The target was a macro domain-containing protein from Pseudobutyrivibrio.

Target sequence: MILKEYDGDLFHVADRDTYYAQGISADFIMKKGISVKFNMTYNTRERLVAKYGNYLEKWDAVNDNSQGFCILEDKVLNLVIKRDYREEPTLLAVSMAFFEMRRIIISKHIRVVSMQRIGCGLEGLNWEDVKQQLEIALEDTDVFIKVYRT

Starting minibinder sequence: SEKKKRKVAVLLKLIAEGEDAVKNKDGEGFLKVRDKMKKEAEGDDQLSMILKLADDNVKKAMNTDDPEKKFKNMRDYLINVGKVIGYFDELFR

Co-folded model of the target and the binder:
């Protein structure tokens, strides 16, 4: 895999073939940040709620905050990395979600994924730790990961 | 790779041994199994990393006096590791 970091807004990318990735909570509450823009552009939250309601039961089936998932909806890879929208994710949950994303990337032949620094900033994770998990999960793939520092 | 496929098969057996240790309330037996798992994963970045991240459950288990919380954390370690090991097992079938 190839990972490159860029400055600028994820939605100003000219790459027409990109998929997107975002971090979300199992409750599917998306009140602020990049997820509002994904919902305005791709109706992502409403599509997820219509299909699944939420992921709370699935999250709770394994005790702890260690469970991570990935849901592809249209061109958006939705990484379920925490239970409640107000919580901080764990690095383990992020790693688990990245392995589920890996499965989708391979099966759908996804070539480009554009994202922000998942789980970082106000969510509290260190980018070098998250980047390491992303690189390890995808090390044996041909995907091009574009990471935008906003 | 054939090496990774063999590691995954051994790790699945060790997970089952760890589950038996937890079922029998054998904390020492669980720790011996975890150490064997870490050694088996050596040389594979993906397998080694998940064991390293899941070790937070072992640390929690060792830092509590409550037997129920102790064995819950040991079981959660095995569930977390088993998720990734199971993914690779499915891939190799």
């Amino acid at each position: 895999m190839i990972l490159k970091e860029y400055d600028g807004d994820l939605f100003h990318v000219a790459d027409r073939d990109t998929y997107y990735a975002q971090g979300i909570s199992a409750d599917f509450i998306m009140k602020k940040g990049i997820s509002v823009k994904f919902n305005m552009t791709y109706n992502t939250r409403e599509r997820l709620v219509a299909k699944y309601g939420n992921y709370l039961e699935k999250w709770d089936a394994v005790n702890d905050n260690s469970q991570g998932f990935c849901i592809l909806e249209d061109k958006v890879l939705n990484l379920v990395i925490k239970r409640d929208y107000r919580e901080e994710p764990t690095l383990l949950a992020v790693s688990m979600a990245f392995f589920e994303m890996r499965r989708i990337i391979i099966s759908k032949h996804i070539r480009v994924v554009s994202m922000q620094r998942i789980g970082c900033g106000l969510e509290g994770l260190n980018w070098e730790d998250v980047k390491q998990q992303l690189e390890i999960a995808l090390e044996d793939t041909d995907v091009f990961i574009k990471v935008y520092r906003t | 790779s054939e090496k990774k496929k063999r590691k995954v098969a051994v790790l699945l057996k060790l997970i089952a041994e760890g589950e038996d240790a937890v079922k029998n309330k054998d904390g020492e037996g669980f720790l011996k199994v975890r150490d064997k798992m870490k050694k088996e994963a050596e040389g594979d970045d993906q397998l080694s990393m998940i064991l390293k991240l899941a070790d937070d459950n072992v640390k929690k288990a060792m830092n509590t006096d409550d037997p129920e919380k102790k064995f819950k954390n040991m079981r959660d370690y095995l569930i977390n590791v088993g998720k990734v090991i199971g993914y690779f097992d499915e891939l190799f079938r």

All structures and binding changes described here were predicted computationally, not observed in experiments.

In round 1, the binder substitution Leu53Thr sharply reduced predicted target engagement relative to the starting design, which served as the baseline. Leu53, on helix 3, had rested against target Leu91 and Leu92, whereas the variant could not be placed reliably. The shorter, more polar threonine was probably a poor partner for these two leucines.

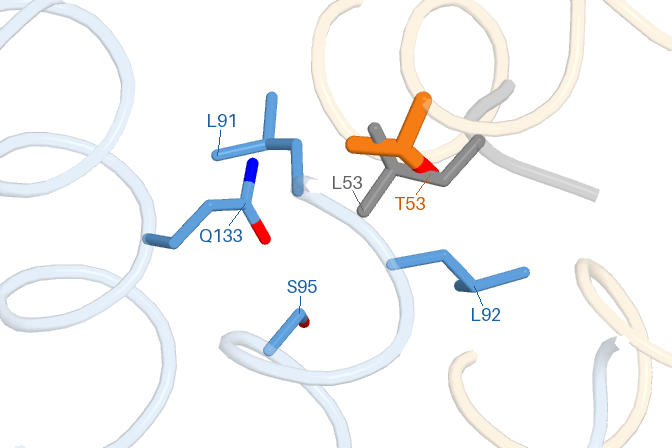
Leu53Thr, with the old side chain in gray, the new one in orange, and target Leu91, Leu92, Ser95 and Gln133 in blue. Only one of the repeated predictions is pictured each time, with dashes for its possible hydrogen bonds; the description keeps to bonds found in a majority of the models.

The Lys83Leu variant of round 2 was predicted to associate far less readily than the baseline. On helix 4, Lys83 had touched target Gln67 and Met96, hydrogen-bonded to the Gly68 backbone and formed a salt bridge with Glu100. No dependable binding mode emerged with leucine, perhaps because it offered this partly polar site no hydrogen bond.

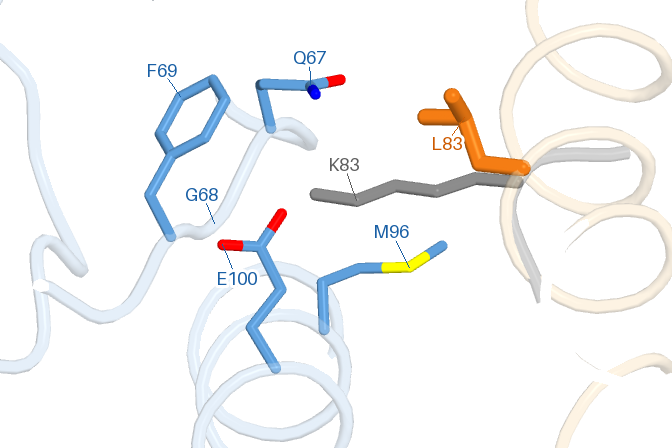
Lys83Leu overlaid on the baseline pose, near target Gln67, Gly68, Met96 and Glu100.

In round 3, Lys83Asn greatly weakened predicted affinity. The variant's placement was again uncertain. Asparagine is polar, but its reach and shape may have allowed it neither to keep the lysine's contacts nor to replace them.

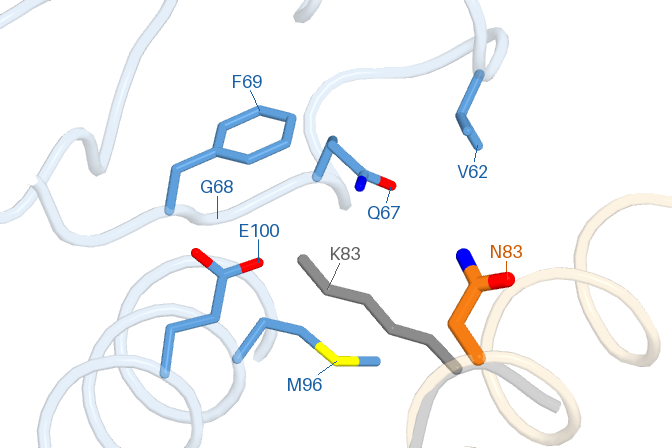
Lys83Asn overlaid on the baseline pose, near target Gln67, Gly68, Met96 and Glu100.

Round 4 introduced Tyr87Leu, which greatly improved modelled engagement and was carried forward. The helix 4 tyrosine had hydrogen-bonded to target Arg102 and lain against Arg102 and Arg103. Leucine instead contacted target Phe99, Glu100 and Arg103, while binder Phe88 gained contact with target Arg102 and binder Asn80 lost contact with target Leu92. A compact nonpolar side chain beside Phe99 was apparently worth more than the hydrogen bond.

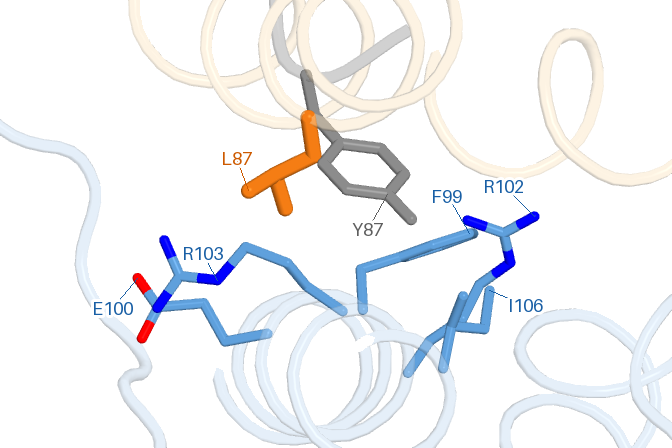
Tyr87Leu with target Phe99, Glu100, Arg102 and Arg103.

With Phe88His in round 5, the binder was expected to associate much less readily than the new baseline. Phe88, on helix 4, had packed against target Phe99 and Arg102, and the variant had no well-defined pose. The smaller, more polar ring probably matched Phe99 poorly.

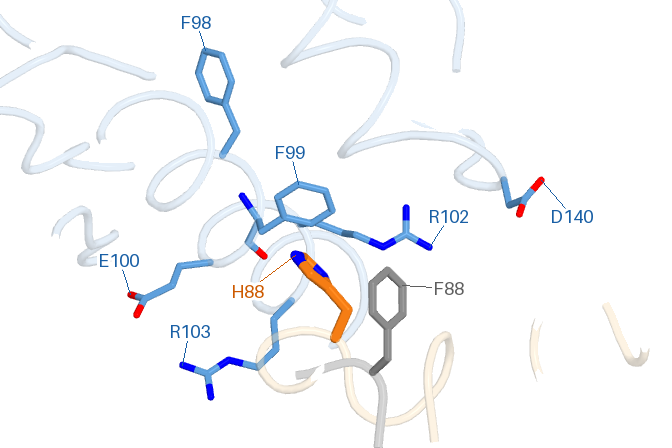
Phe88His with target Phe99, Arg102 and neighbouring residues.

In round 6, Lys83Thr improved predicted affinity and joined Tyr87Leu in the baseline. Threonine gave up the lysine's bonds to target Gly68 and Glu100, but stayed against Met96 and hydrogen-bonded to Gln67. Binder Leu91 also gained contact with target Arg103. Threonine's hydroxyl and methyl groups may have suited this mixed surface better than leucine or asparagine, although those had been tested before Tyr87Leu was present.

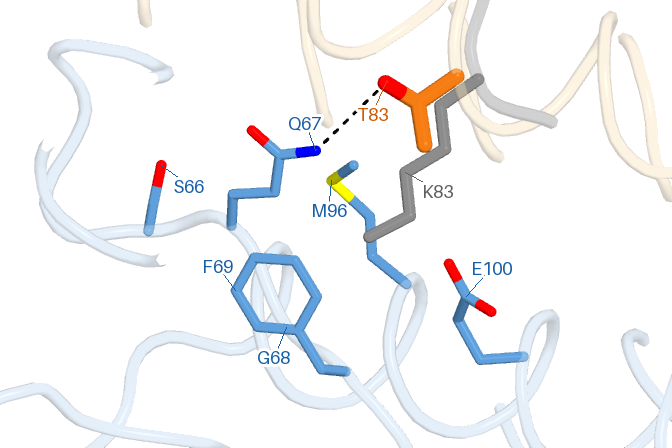
Lys83Thr with target Gln67, Gly68, Met96 and Glu100.

Leu53Phe, in round 7, left computed engagement far below the baseline. The leucine's fit against target Leu91 and Leu92 gave way to an uncertain placement. Together with the threonine result at position 53, this suggested that the site required the right size and shape as well as hydrophobicity.

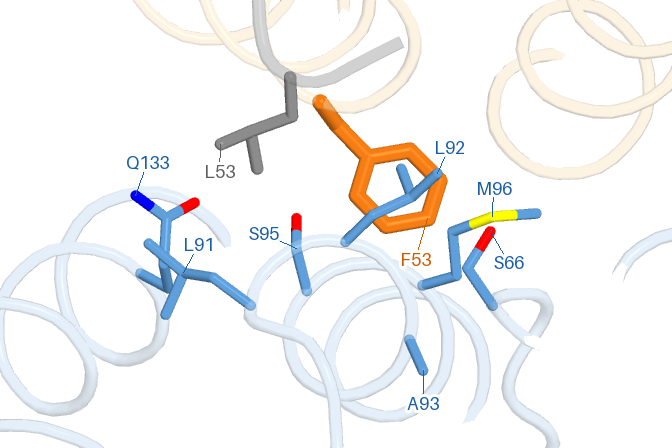
Leu53Phe overlaid on the baseline pose, near target Leu91, Leu92, Ser95 and Met96.

The Leu91Glu variant of round 8 was predicted to associate more readily and became the baseline. The binder's leucine, near the end of helix 4, had leaned on target Arg103, whereas glutamate formed a salt bridge with target Arg102. A negative charge plausibly complemented this pair of arginines better than a hydrocarbon side chain did.

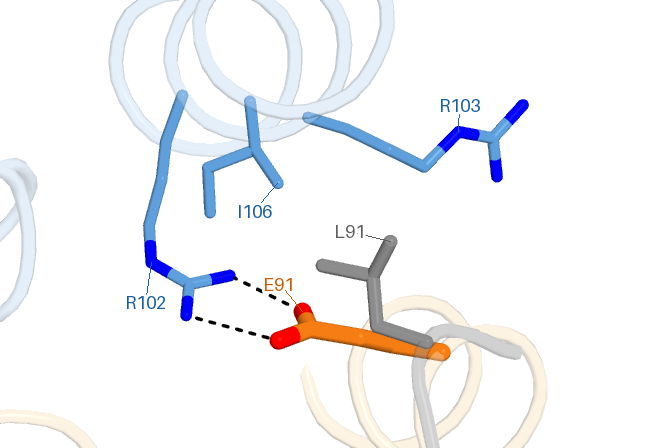
Binder Leu91Glu with target Arg102, Arg103 and Ile106.

In round 9, Phe88Leu left predicted affinity about the same and was not retained. Leucine kept the contact with target Phe99 but not Arg102. The hydrogen bond from binder Gln46 to target Asp140 and the salt bridge from binder Glu90 to target Arg103 also disappeared. Nonpolar packing against Phe99 therefore seemed to be the main role of position 88.

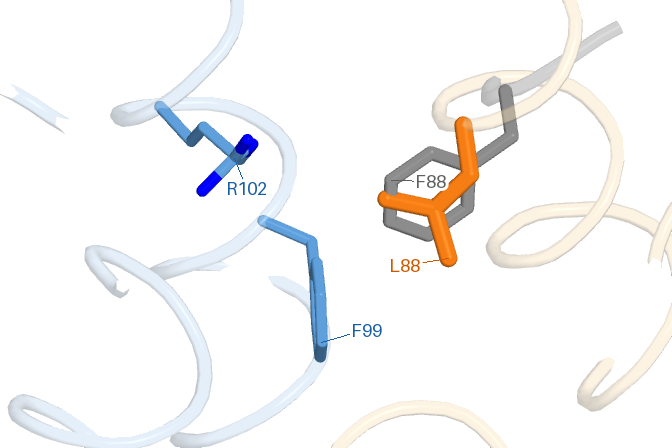
Phe88Leu with target Phe99 and Arg102.

Round 10 tested Asn80Tyr, which strongly reduced modelled engagement. Asn80, on helix 4, lay against target Leu92 and Met96 in the baseline. Tyrosine kept both contacts, reached target Asn65 and hydrogen-bonded to Ser95. On helix 3, however, Gln46 lost its contact with target Phe99 and its bond to the Ala137 backbone, and Met49 left target Gln133. Binder Asp44 also approached the like-charged target Glu139. Accommodating the ring may have cost more elsewhere than it gained locally.

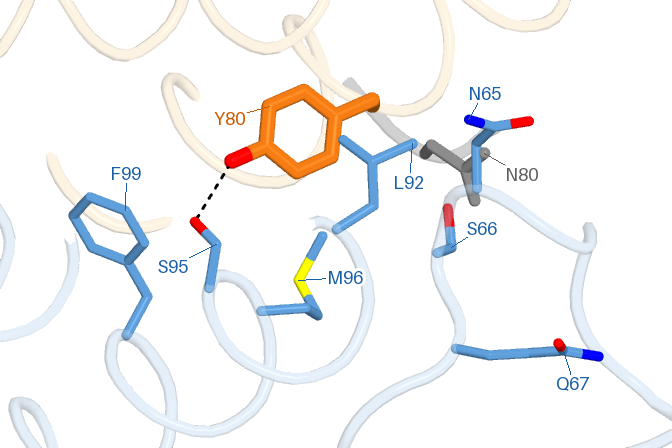
Asn80Tyr with target Asn65, Leu92, Ser95 and Met96.

In round 11, the Phe88Trp variant was expected to associate far less readily than the baseline. Tryptophan contacted target Phe99 and Arg102 as phenylalanine had, but binder Thr83 lost its hydrogen bond and packing with target Gln67. The larger ring may have disturbed the seating of helix 4, although the local contacts did not explain so large a drop.

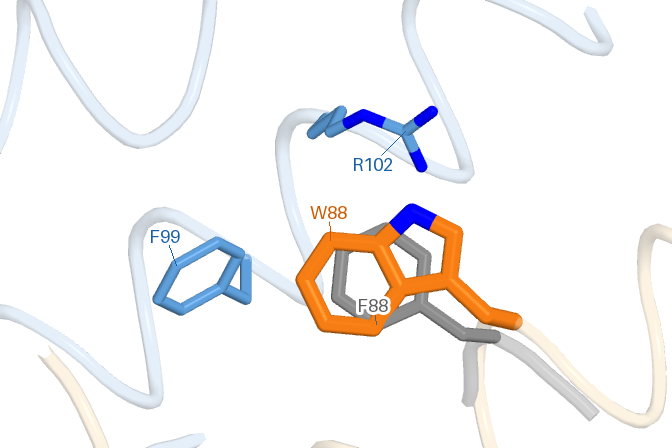
Phe88Trp with target Phe99 and Arg102.

Asn80Phe, in round 12, greatly weakened predicted affinity. Like tyrosine, phenylalanine touched target Asn65, Leu92 and Met96. Despite gains elsewhere, including binder Ile50 against target Phe99, binder Gln46 and Ile79 parted from target Phe99 and Val62, respectively, and binder Thr83 lost its hydrogen bond to target Gln67. Both aromatic variants pointed to limited room at position 80.

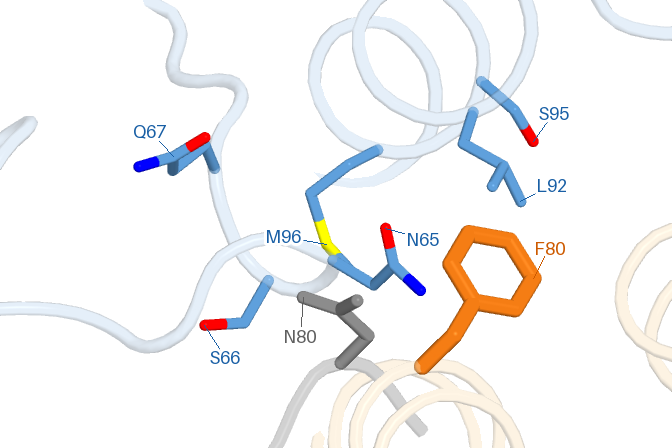
Asn80Phe with target Asn65, Gln67, Leu92 and Met96.

In round 13, Asn80Gln gave computed engagement comparable to the baseline and was not adopted. Glutamine stayed against target Leu92 and Met96 and also reached Val62. Binder Lys72 gained a hydrogen bond to target Asn63, while binder Glu90 lost its salt bridge with target Arg103. A slim, flexible amide apparently fitted where the rings had not.

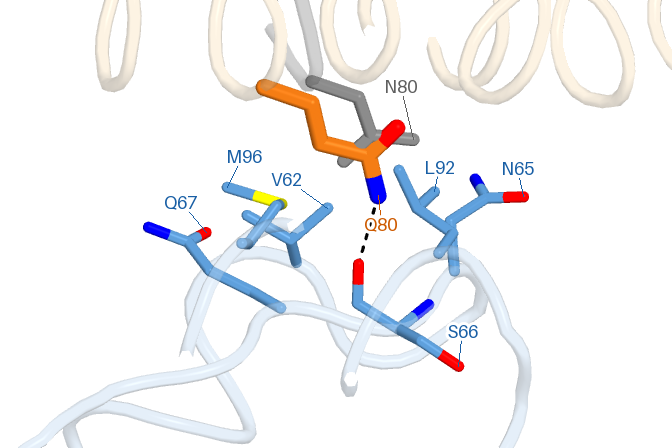
Asn80Gln with target Val62, Leu92 and Met96.

The Glu90Gly variant of round 14 was predicted to associate about as readily as the baseline, which was kept. Glu90, on helix 4, had formed a salt bridge with target Arg103, whereas glycine made no persistent contact, and binder Thr83 also separated from target Gln67. Neither interaction appeared indispensable, so the benefit of Thr83 may not have rested on its hydrogen bond alone.

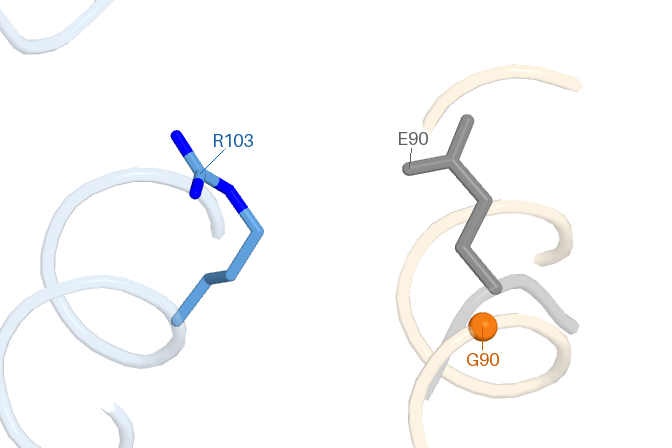
Glu90Gly with target Arg103.

In round 15, Val84Leu severely weakened predicted affinity. The helix 4 valine had sat against target Met96 and Phe99, but leucine contacted Leu92 and Met96, and the binder shifted on the target. Binder Gln46 lost its contact with target Phe99 and its bond to the Ile136 backbone, and binder Arg93 came near the like-charged target Arg102. The extra bulk probably pushed the helices out of position.

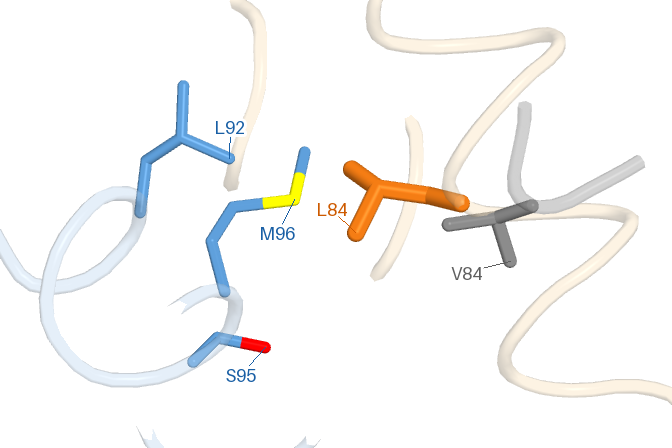
Val84Leu with target Leu92, Ser95 and Met96, with the baseline binder overlaid on the variant's pose.

Round 16 introduced Phe88Asp, which sharply reduced modelled engagement. The phenylalanine's packing against target Phe99 and Arg102 was replaced by no reliable arrangement. Although aspartate could in principle pair with the arginine, a short, charged side chain beside Phe99 was probably unfavourable, consistent with the histidine result.

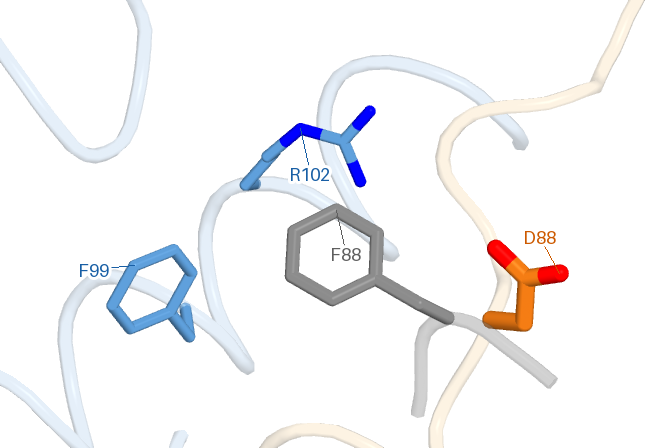
Phe88Asp overlaid on the baseline pose, near target Phe99 and Arg102.

With Gln46Asn in round 17, the binder was predicted to associate much less readily than the baseline. From helix 3, Gln46 had packed against target Phe99, Ile136 and Glu139 and hydrogen-bonded to Asp140 and the backbones of Ile136 and Ala137. The variant could not be positioned with confidence. Asparagine carries the same amide on a chain one methylene shorter, and it probably could not reach these partners.

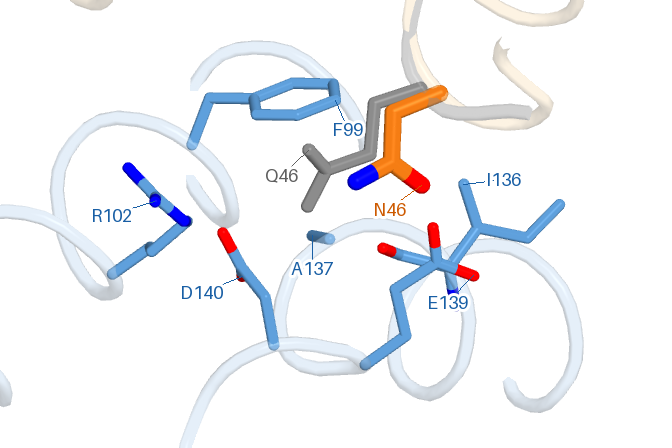
Gln46Asn overlaid on the baseline pose, near target Phe99, Ile136, Ala137, Glu139 and Asp140.

The best design overall combined Tyr87Leu, Lys83Thr and Leu91Glu. It ranked far above the starting design in the predictions, and its interface was modelled with confidence.

Final sequence: SEKKKRKVAVLLKLIAEGEDAVKNKDGEGFLKVRDKMKKEAEGDDQLSMILKLADDNVKKAMNTDDPEKKFKNMRDYLINVGTVIGLFDEEFR

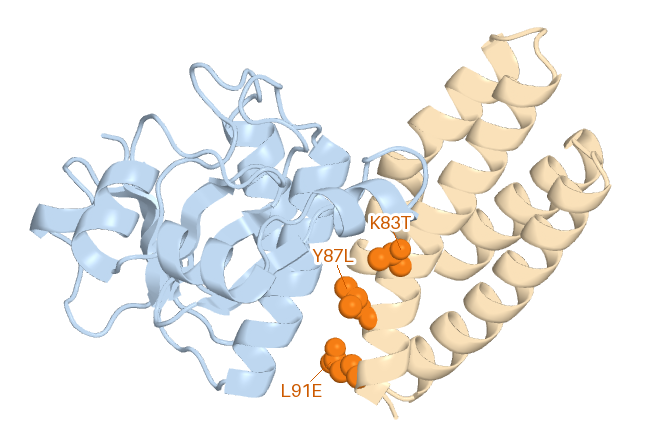
The final complex, with the target in pale blue, the binder in pale orange and the side chains that differ from the start as orange spheres.

Overall, the predictions favoured a binder that covered target Leu91, Leu92, Met96 and Phe99 with closely fitting nonpolar side chains: leucine at binder positions 53 and 87, valine at 84, and phenylalanine or leucine at 88. Around this core, they favoured glutamine at 46 to reach the target backbone at Ile136 and Ala137, asparagine or glutamine at 80, threonine at 83 beside target Gln67 and Met96, and glutamate at 91 opposite target Arg102. The glutamate at 90 appeared dispensable. They disfavoured added bulk at 53, 84 and 88, aromatic rings at 80, polar or charged replacements at 53 and 88, a shorter side chain at 46 and, at least in the starting design, leucine or asparagine at 83.